# Tuning a nanobody against an HK97 gp10 family phage protein

The starting design was a 113-residue nanobody, modelled with all three CDR loops against an HK97 gp10 family phage protein. Every structure and binding outcome here was computed rather than measured.

Target sequence: MKEPTGKNEFQAVAKAGFGNFVKAVVDIKQGIMAVGGELHADEEALLVEREGSSRENTWGVNLYTEKSGDEFIEFDSMVNIKPAFGNRSRGIESPAIREQIKAIVRRLVKP

Starting nanobody: QVQLQESGGGLVQPGGSLRLSCAASGTGPRLPSMGWYRQAPGKERELVASIIGRNKIIYAESVEGRFTISRDNVKNTLYLQMNSLKPEDTAMYYCRDIILGSWGQGTQVTVSS

Predicted complex (target, then binder):
């Protein structure tokens, strides 16, 4: 996803899937994301294989489509466990990376 | 890079049928979630039908029972069978890779008496 997309579209995908959220993987270098897959791993694989992303730049999040502000993004995924790149948990340990993700998501998700 | 190519649009009388195709080209894994969207003149683009993951199918209420979305995973092709077409179905129809957000160029469907 490279272009801003309406929030209602994510809400429709969430309703079909997990109900109130969608899974997303953000590439912080290219400023793009993959959204609405069944697994963060599948979304990351699509970014790597079809968009040229590197795993050091890809981060998994959950987007709670009915929420706003700081509650919209949950920084939680198994794909974030990558000790070789300085992250040892499901969370996103770097505040700088979290802020980059917030900026990209705000640009790509229209209210 | 994924490229999406739609085909099968055209002019049809009310009550007629069309089958739209969307070929997904490029290297890499099969696209797990795809959909058909449409845009009538002066209106916003809207979801018509989608396949999310392996088997979850969504239809817009206005097309349910008349349109059928399907996918050929070997050919990496998405289809939309449109039956009982109405003038209100007149629009540019777009194929979309929902996960990556890529769009095709669109195929025009015109339903007129």
């Amino acid at each position: 996803m490279k272009e801003p997309t309406g929030k209602n579209e994510f809400q429709a995908v969430a309703k079909a899937g997990f109900g109130n959220f969608v899974k997303a993987v953000v590439d912080i270098k290219q400023g793009i994301m993959a959204v609405g897959g069944e697994l963060h791993a599948d979304e990351e694989a699509l970014l790597v294989e079809r968009e040229g992303s590197s795993r050091e730049n890809t981060w998994g999040v959950n987007l709670y489509t009915e929420k706003s502000g700081d509650e919209f993004i949950e920084f939680d995924s198994m794909v974030n466990i990558k000790p070789a790149f300085g992250n040892r948990s499901r969370g996103i340990e770097s505040p700088a990376i979290r802020e980059q993700i917030k900026a990209i998501v705000r640009r790509l998700v229209k209210p | 890079q994924v490229q999406l190519q739609e085909s099968g649009g055209g002019l049809v009388q009310p009550g007629g049928s069309l089958r739209l195709s969307c070929a997904a080209s490029g290297t890499g894994p099969r696209l797990p979630s795809m959909g058909w969207y449409r845009q009538a003149p002066g209106k916003e683009r809207e979801l018509v039908a989608s396949i999310i993951g392996r088997n979850k199918i969504i239809y817009a209420e206005s097309v349910e029972g008349r349109f059928t979305i399907s996918r050929d995973n070997v050919k990496n092709t998405l289809y939309l069978q449109m039956n009982s077409l109405k003038p209100e179905d007149t629009a540019m129809y777009y194929c979309r890779d929902i996960i990556l957000g890529s769009w095709g160029q669109g195929t025009q469907v015109t339903v007129s008496s």

Numbering is sequential along each chain, so it differs from standard antibody numbering. CDR1 lay along the target helix carrying Leu46, Glu49 and Arg50, while CDR2 reached target Ala16 and Glu38. CDR3 paired backbones with the target's Val35 strand and its N-terminal Met1.

## Round 1

Binder Thr27 and Gly28, in CDR1, both went to Gln. Thr27 had grazed target Arg50, and Gly28 had hydrogen-bonded to it through its backbone. The predicted affinity of the pair trailed far behind that of the starting design, which stayed the running best.

No reliable pose emerged. Two long side chains may have disturbed the loop, but their effects could not be separated.

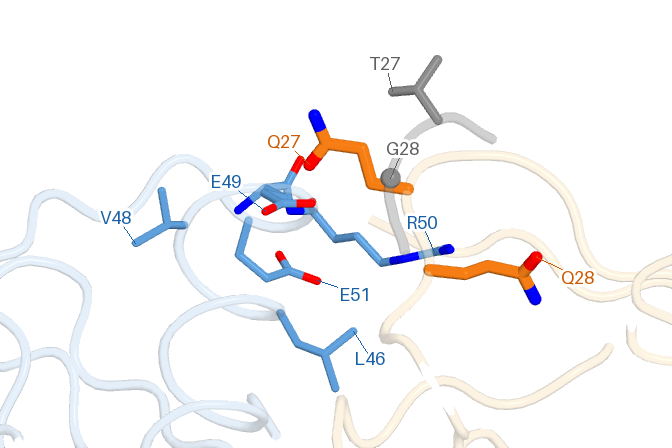
Binder Thr27 to Gln and Gly28 to Gln, overlaid on the earlier pose near target Glu49 and Arg50, with old side chains gray, new ones orange and target residues blue. Each close-up shows one of several predicted models, with close polar atoms joined by dashes; a bond that most other predictions lack is treated as absent in the text.

## Round 2

Binder Ile99, in CDR3, went to Leu. It had packed against target Ala34 through Gly37 and Leu46, with a backbone hydrogen bond to Val35. Taken alone, this variant was predicted to bind less tightly than the running best.

Its placement was uncertain. Isoleucine's β-branch favors an extended backbone, which plausibly suits pairing with a target strand.

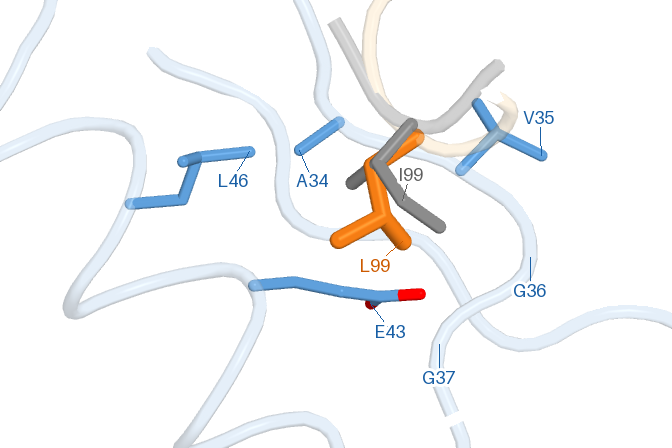
Binder Ile99 to Leu beside target Ala34, Val35 and Leu46.

## Round 3

Binder Gly28, with its backbone bond to target Arg50, went to Thr. Binding dropped, per the model.

Again there was no dependable pose. Both replacements tried here fit the idea that the loop needs glycine's small size or backbone freedom just before binder Pro29.

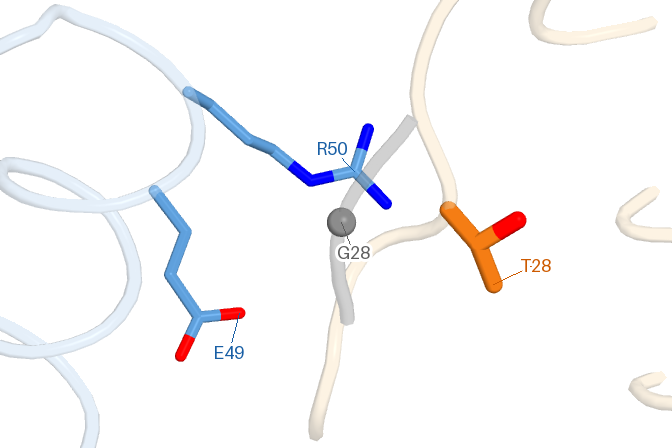
Binder Gly28 to Thr, overlaid on the earlier pose by target Glu49 and Arg50.

## Round 4

Binder Gly101, a CDR3 residue just brushing target Met1, went to Lys. The computed affinity fell far short of the running best's.

The model could not place this variant with confidence. A long, charged side chain may be unwelcome beside the target's greasy N-terminal residue.

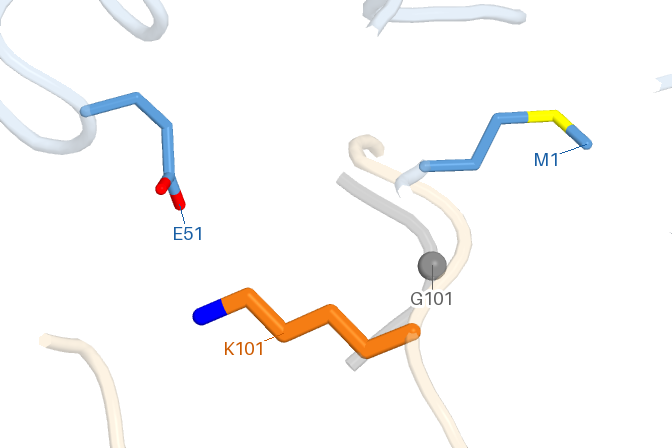
Binder Gly101 to Lys near target Met1 and Glu51.

## Round 5

Binder Leu31 went to Ile in CDR1, and Gly53 to His in CDR2. Leu31 had rested on target Arg50, while Gly53 had hardly reached target Glu38. The double variant was predicted to bind far more tightly and became the running best.

Ile31 still lay on Arg50. His53 packed against target Gly17, Phe18, Gly37 and Glu38 and hydrogen-bonded to the Gly37 backbone. Binder Pro29, Ser33 and Ile52 also gained contacts. Glycines leave backbone exposed, so a flat, polar ring seems well suited here, though this round alone could not assign the credit.

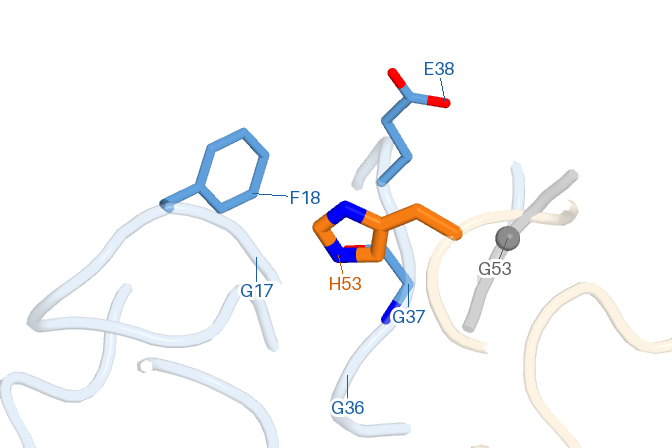
Binder Gly53 to His among target Gly17, Phe18, Gly37 and Glu38.

## Round 6

Binder Arg96, in CDR3, went to Gln. It had formed a salt bridge with target Glu9 and a hydrogen bond with target Thr5. Modelled binding dropped.

Gln96 made no lasting target contact, probably because it is shorter and lacks the charge to pair with glutamate.

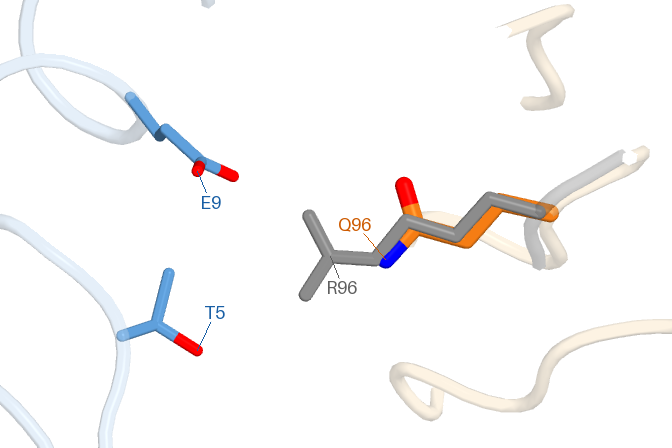
Binder Arg96 to Gln near target Thr5 and Glu9.

## Round 7

Binder Ile58, a CDR2 residue packed against target Ala16, went to Val. The predicted affinity exceeded that of the running best, so Val58 was kept.

Valine only skimmed Ala16, while distant binder Thr27 gained a backbone hydrogen bond to target Arg50. The local contacts do not explain the gain, though less bulk may have let the nanobody settle differently.

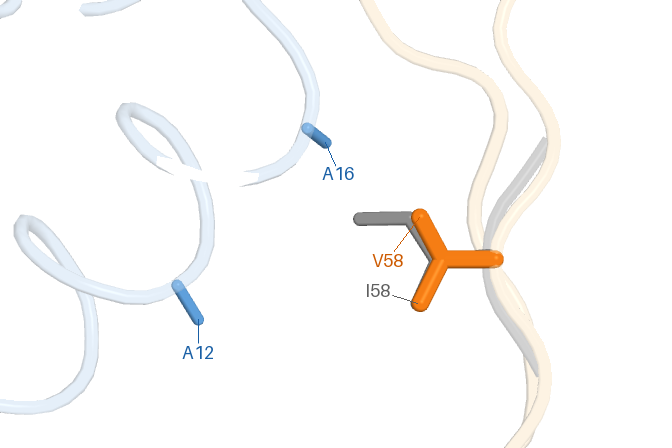
Binder Ile58 to Val near target Ala12 and Ala16.

## Round 8

Binder His53 went back to Gly. Its ring had sat among target Gly17, Phe18, Gly37 and Glu38. Taken alone, the reversion was expected to bind far less tightly than the running best.

Only a faint contact with Glu38 remained, and binder Pro29 lost its packing on target Ala45, Leu46 and Glu49. This isolated His53 as a major contributor, apparently steadying CDR1 as well.

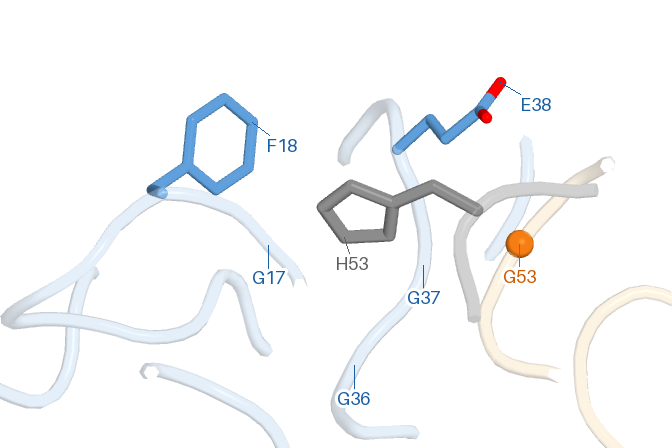
Binder His53 to Gly beside target Gly17, Phe18, Gly37 and Glu38.

## Round 9

Binder Leu100, in CDR3, went to Phe. By now it packed against target Ala34, Leu46, Leu47, Arg50 and Glu51, with a backbone bond to Met1. Binding rose, per the model, and Phe100 joined the running best.

The ring kept the Met1 bond and traded Arg50 for target Met33. Binder Pro32 gained contact with target Leu46, while Thr27 lost its hydrogen bond. The larger side chain probably filled this mostly hydrophobic pocket between strand and helix more fully.

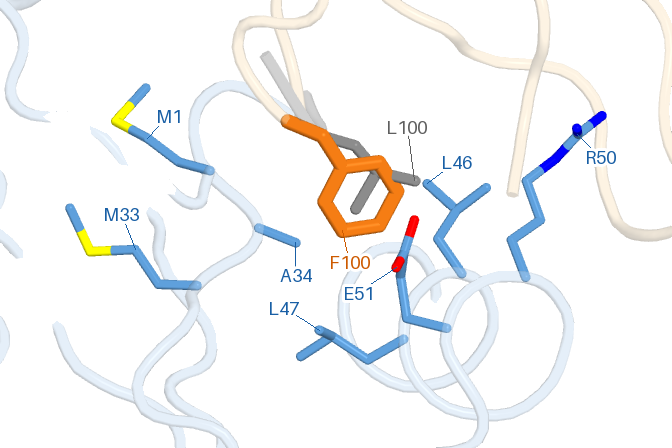
Binder Leu100 to Phe among target Met33, Ala34, Leu46 and Leu47.

## Round 10

Binder Val58, lightly touching target Ala16, went to Thr. The computed affinity roughly equalled that of the running best, and Val58 stayed.

Threonine made the same glancing contact. The two residues are similar in shape, suggesting that size matters more than polarity here.

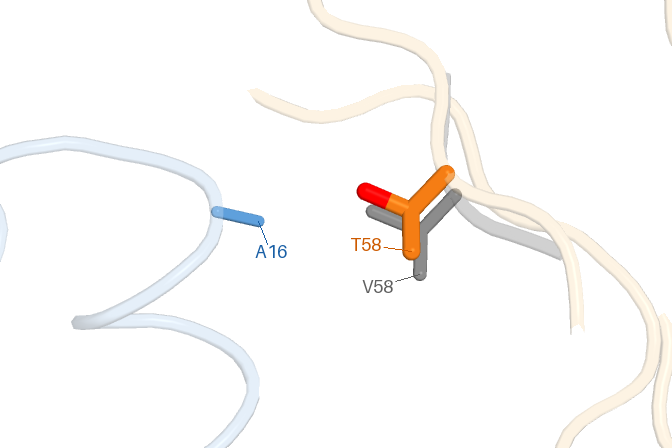
Binder Val58 to Thr next to target Ala16.

## Round 11

Binder Ile52 went to Pro, and Phe100 back to Leu. Ile52, in CDR2, had packed on target Val13 and Ala16, while Phe100 had occupied the pocket by target Met33 and Leu47. The variant was predicted to bind far less tightly than the running best.

No trustworthy pose was found. Leu100 had been compatible with a pose earlier, so proline's backbone restriction is the likelier culprit, although it was never tested alone.

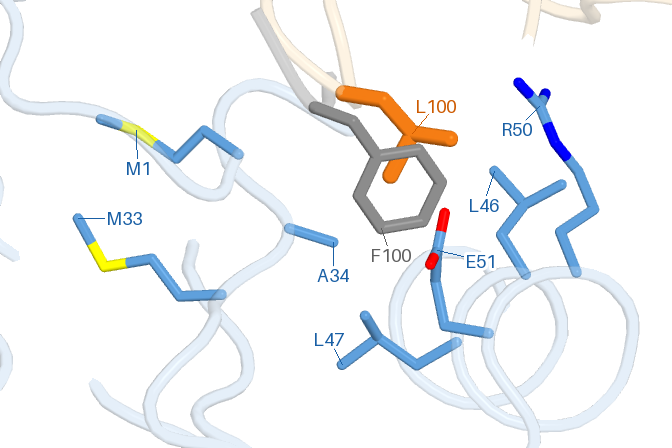
Binder Phe100 to Leu near target Met33, Ala34, Leu46 and Leu47.

## Round 12

Binder Ile31, lying against target Arg50, went to Glu. Predicted binding dropped sharply.

Glu31 did form a salt bridge with Arg50. However, binder Gly28 lost its backbone bond to that arginine, and Pro29 came off target Ala45 and Leu46. The new charge pair seems to have come at the cost of the loop's fit, which Leu and Ile had both supported.

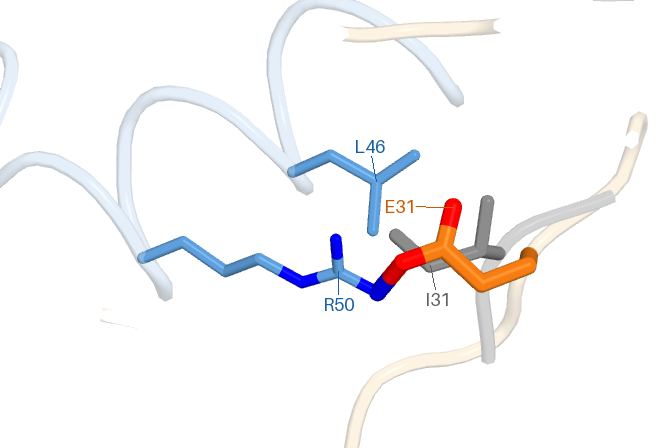
Binder Ile31 to Glu near target Leu46 and Arg50.

## Round 13

Binder Gly101, still just grazing target Met1, went to Arg. The modelled affinity trailed that of the running best by a wide margin.

As with lysine, the pose was unresolved. Long, positive side chains appear to suit this spot poorly, even with target Glu9 nearby.

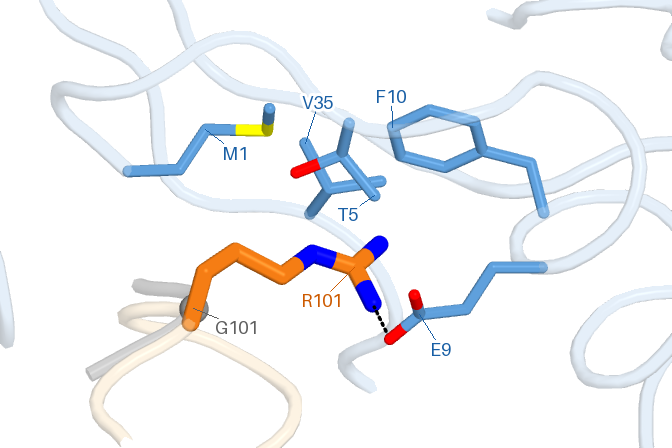
Binder Gly101 to Arg near target Met1, Glu9, Phe10 and Val35.

## Round 14

Binder Thr27 went to Ser, and Ile52 to Leu. Thr27 had brushed target Glu49 and Arg50, and Ile52 had packed on target Val13 and Ala16. Together, the mutations were expected to bind far less tightly than the running best.

Ser27 still grazed Arg50, Leu52 kept both partners, and binder Arg54 gained a salt bridge with target Glu38. But His53 lost its contact with target Gly17 and its bond to Gly37, and Pro29 left target Ala45. Leucine may have nudged the neighboring histidine, though neither mutation was isolated.

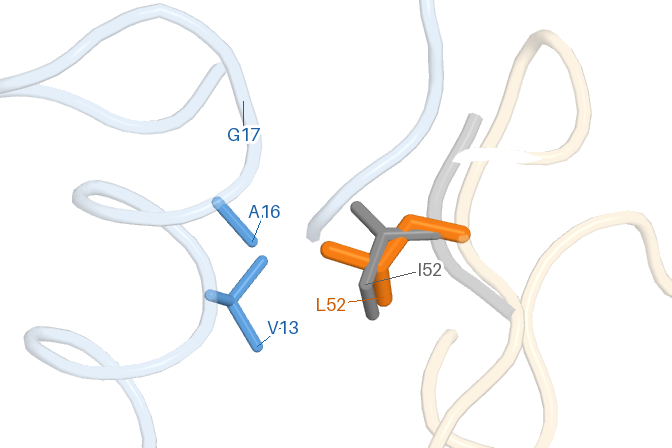
Binder Ile52 to Leu against target Val13, Ala16 and Gly17.

## Round 15

Binder His53 went to Met, and Gly101 to Phe. His53 had been packed in and hydrogen-bonded at target Gly37, while Gly101 had scarcely met target Met1. Binding dropped, per the model.

Met53 kept the packing without the hydrogen bond. Phe101 found room against target Met1, Thr5, Glu9, Phe10, Val13 and Val35, but binder Phe100 lost its backbone bond to Met1, and Ser33 its bond to target Gly36. The added packing apparently did not repay the lost bonds, and either mutation could be responsible.

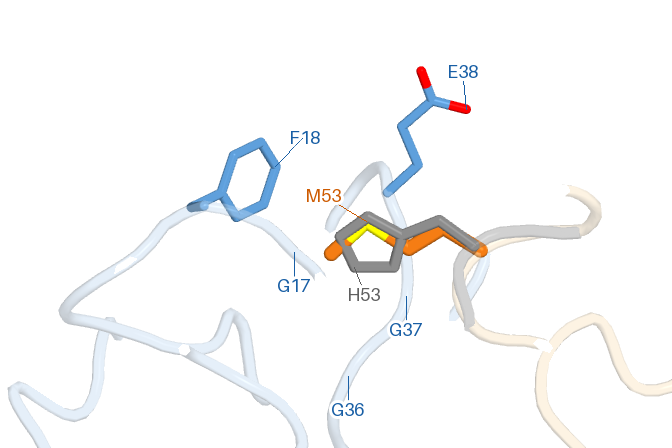
Binder His53 to Met among target Gly17, Phe18, Gly37 and Glu38.

## Round 16

Binder Gly26, in marginal contact with target Arg50, went to Gln. The predicted affinity trailed that of the running best.

Gln26 found no stable partner. The contacts explain little, but CDR1 may benefit from glycine's flexibility here.

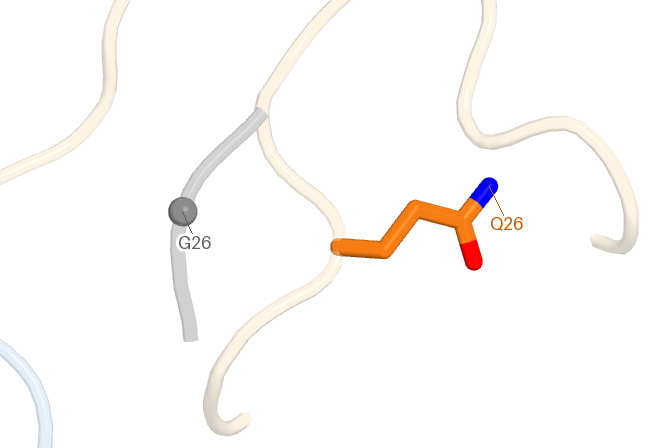
Binder Gly26 to Gln, with the old binder overlaid on the new pose and no target residue close enough to draw.

## What the predictions favor

The overall best came from round 9 and carried Leu31 to Ile, Gly53 to His, Ile58 to Val and Leu100 to Phe. Its interface was modelled with confidence, and its predicted binding was far stronger than the starting design's.

Final nanobody: QVQLQESGGGLVQPGGSLRLSCAASGTGPRIPSMGWYRQAPGKERELVASIIHRNKIVYAESVEGRFTISRDNVKNTLYLQMNSLKPEDTAMYYCRDIIFGSWGQGTQVTVSS

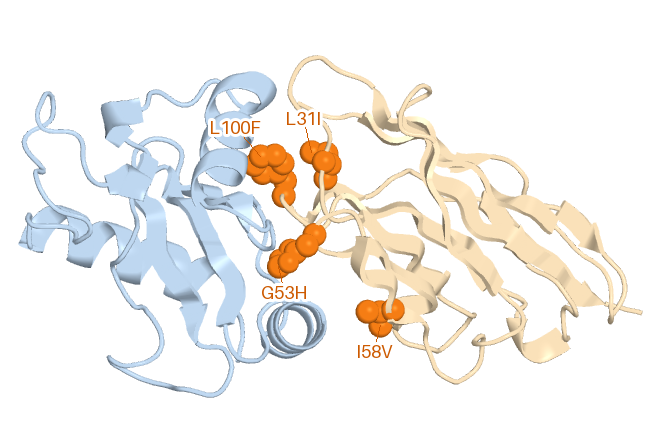
The final complex, with the target pale blue, the binder pale orange and side chains that differ from the start as orange spheres.

In CDR3, the predictions favor β-branched Ile99 along the target's Val35 strand, aromatic Phe100 in the Met33, Leu46 and Leu47 pocket, and positive Arg96 opposite target Glu9. In CDR2, they favor His53, which both packs and hydrogen-bonds at target Gly37, and a compact Val or Thr at 58. Ile52 is the safest choice against target Val13 and Ala16, though it was only changed alongside other residues.

In CDR1, they favor glycine at 26 and 28 and a hydrophobic residue at 31, with Pro29 seated on the target's Arg50 helix. They argue against Glu at binder position 31, Lys or Arg at 101, and probably Pro at 52. Above all, they disfavor new contacts that cost the existing hydrogen bonds involving backbone atoms.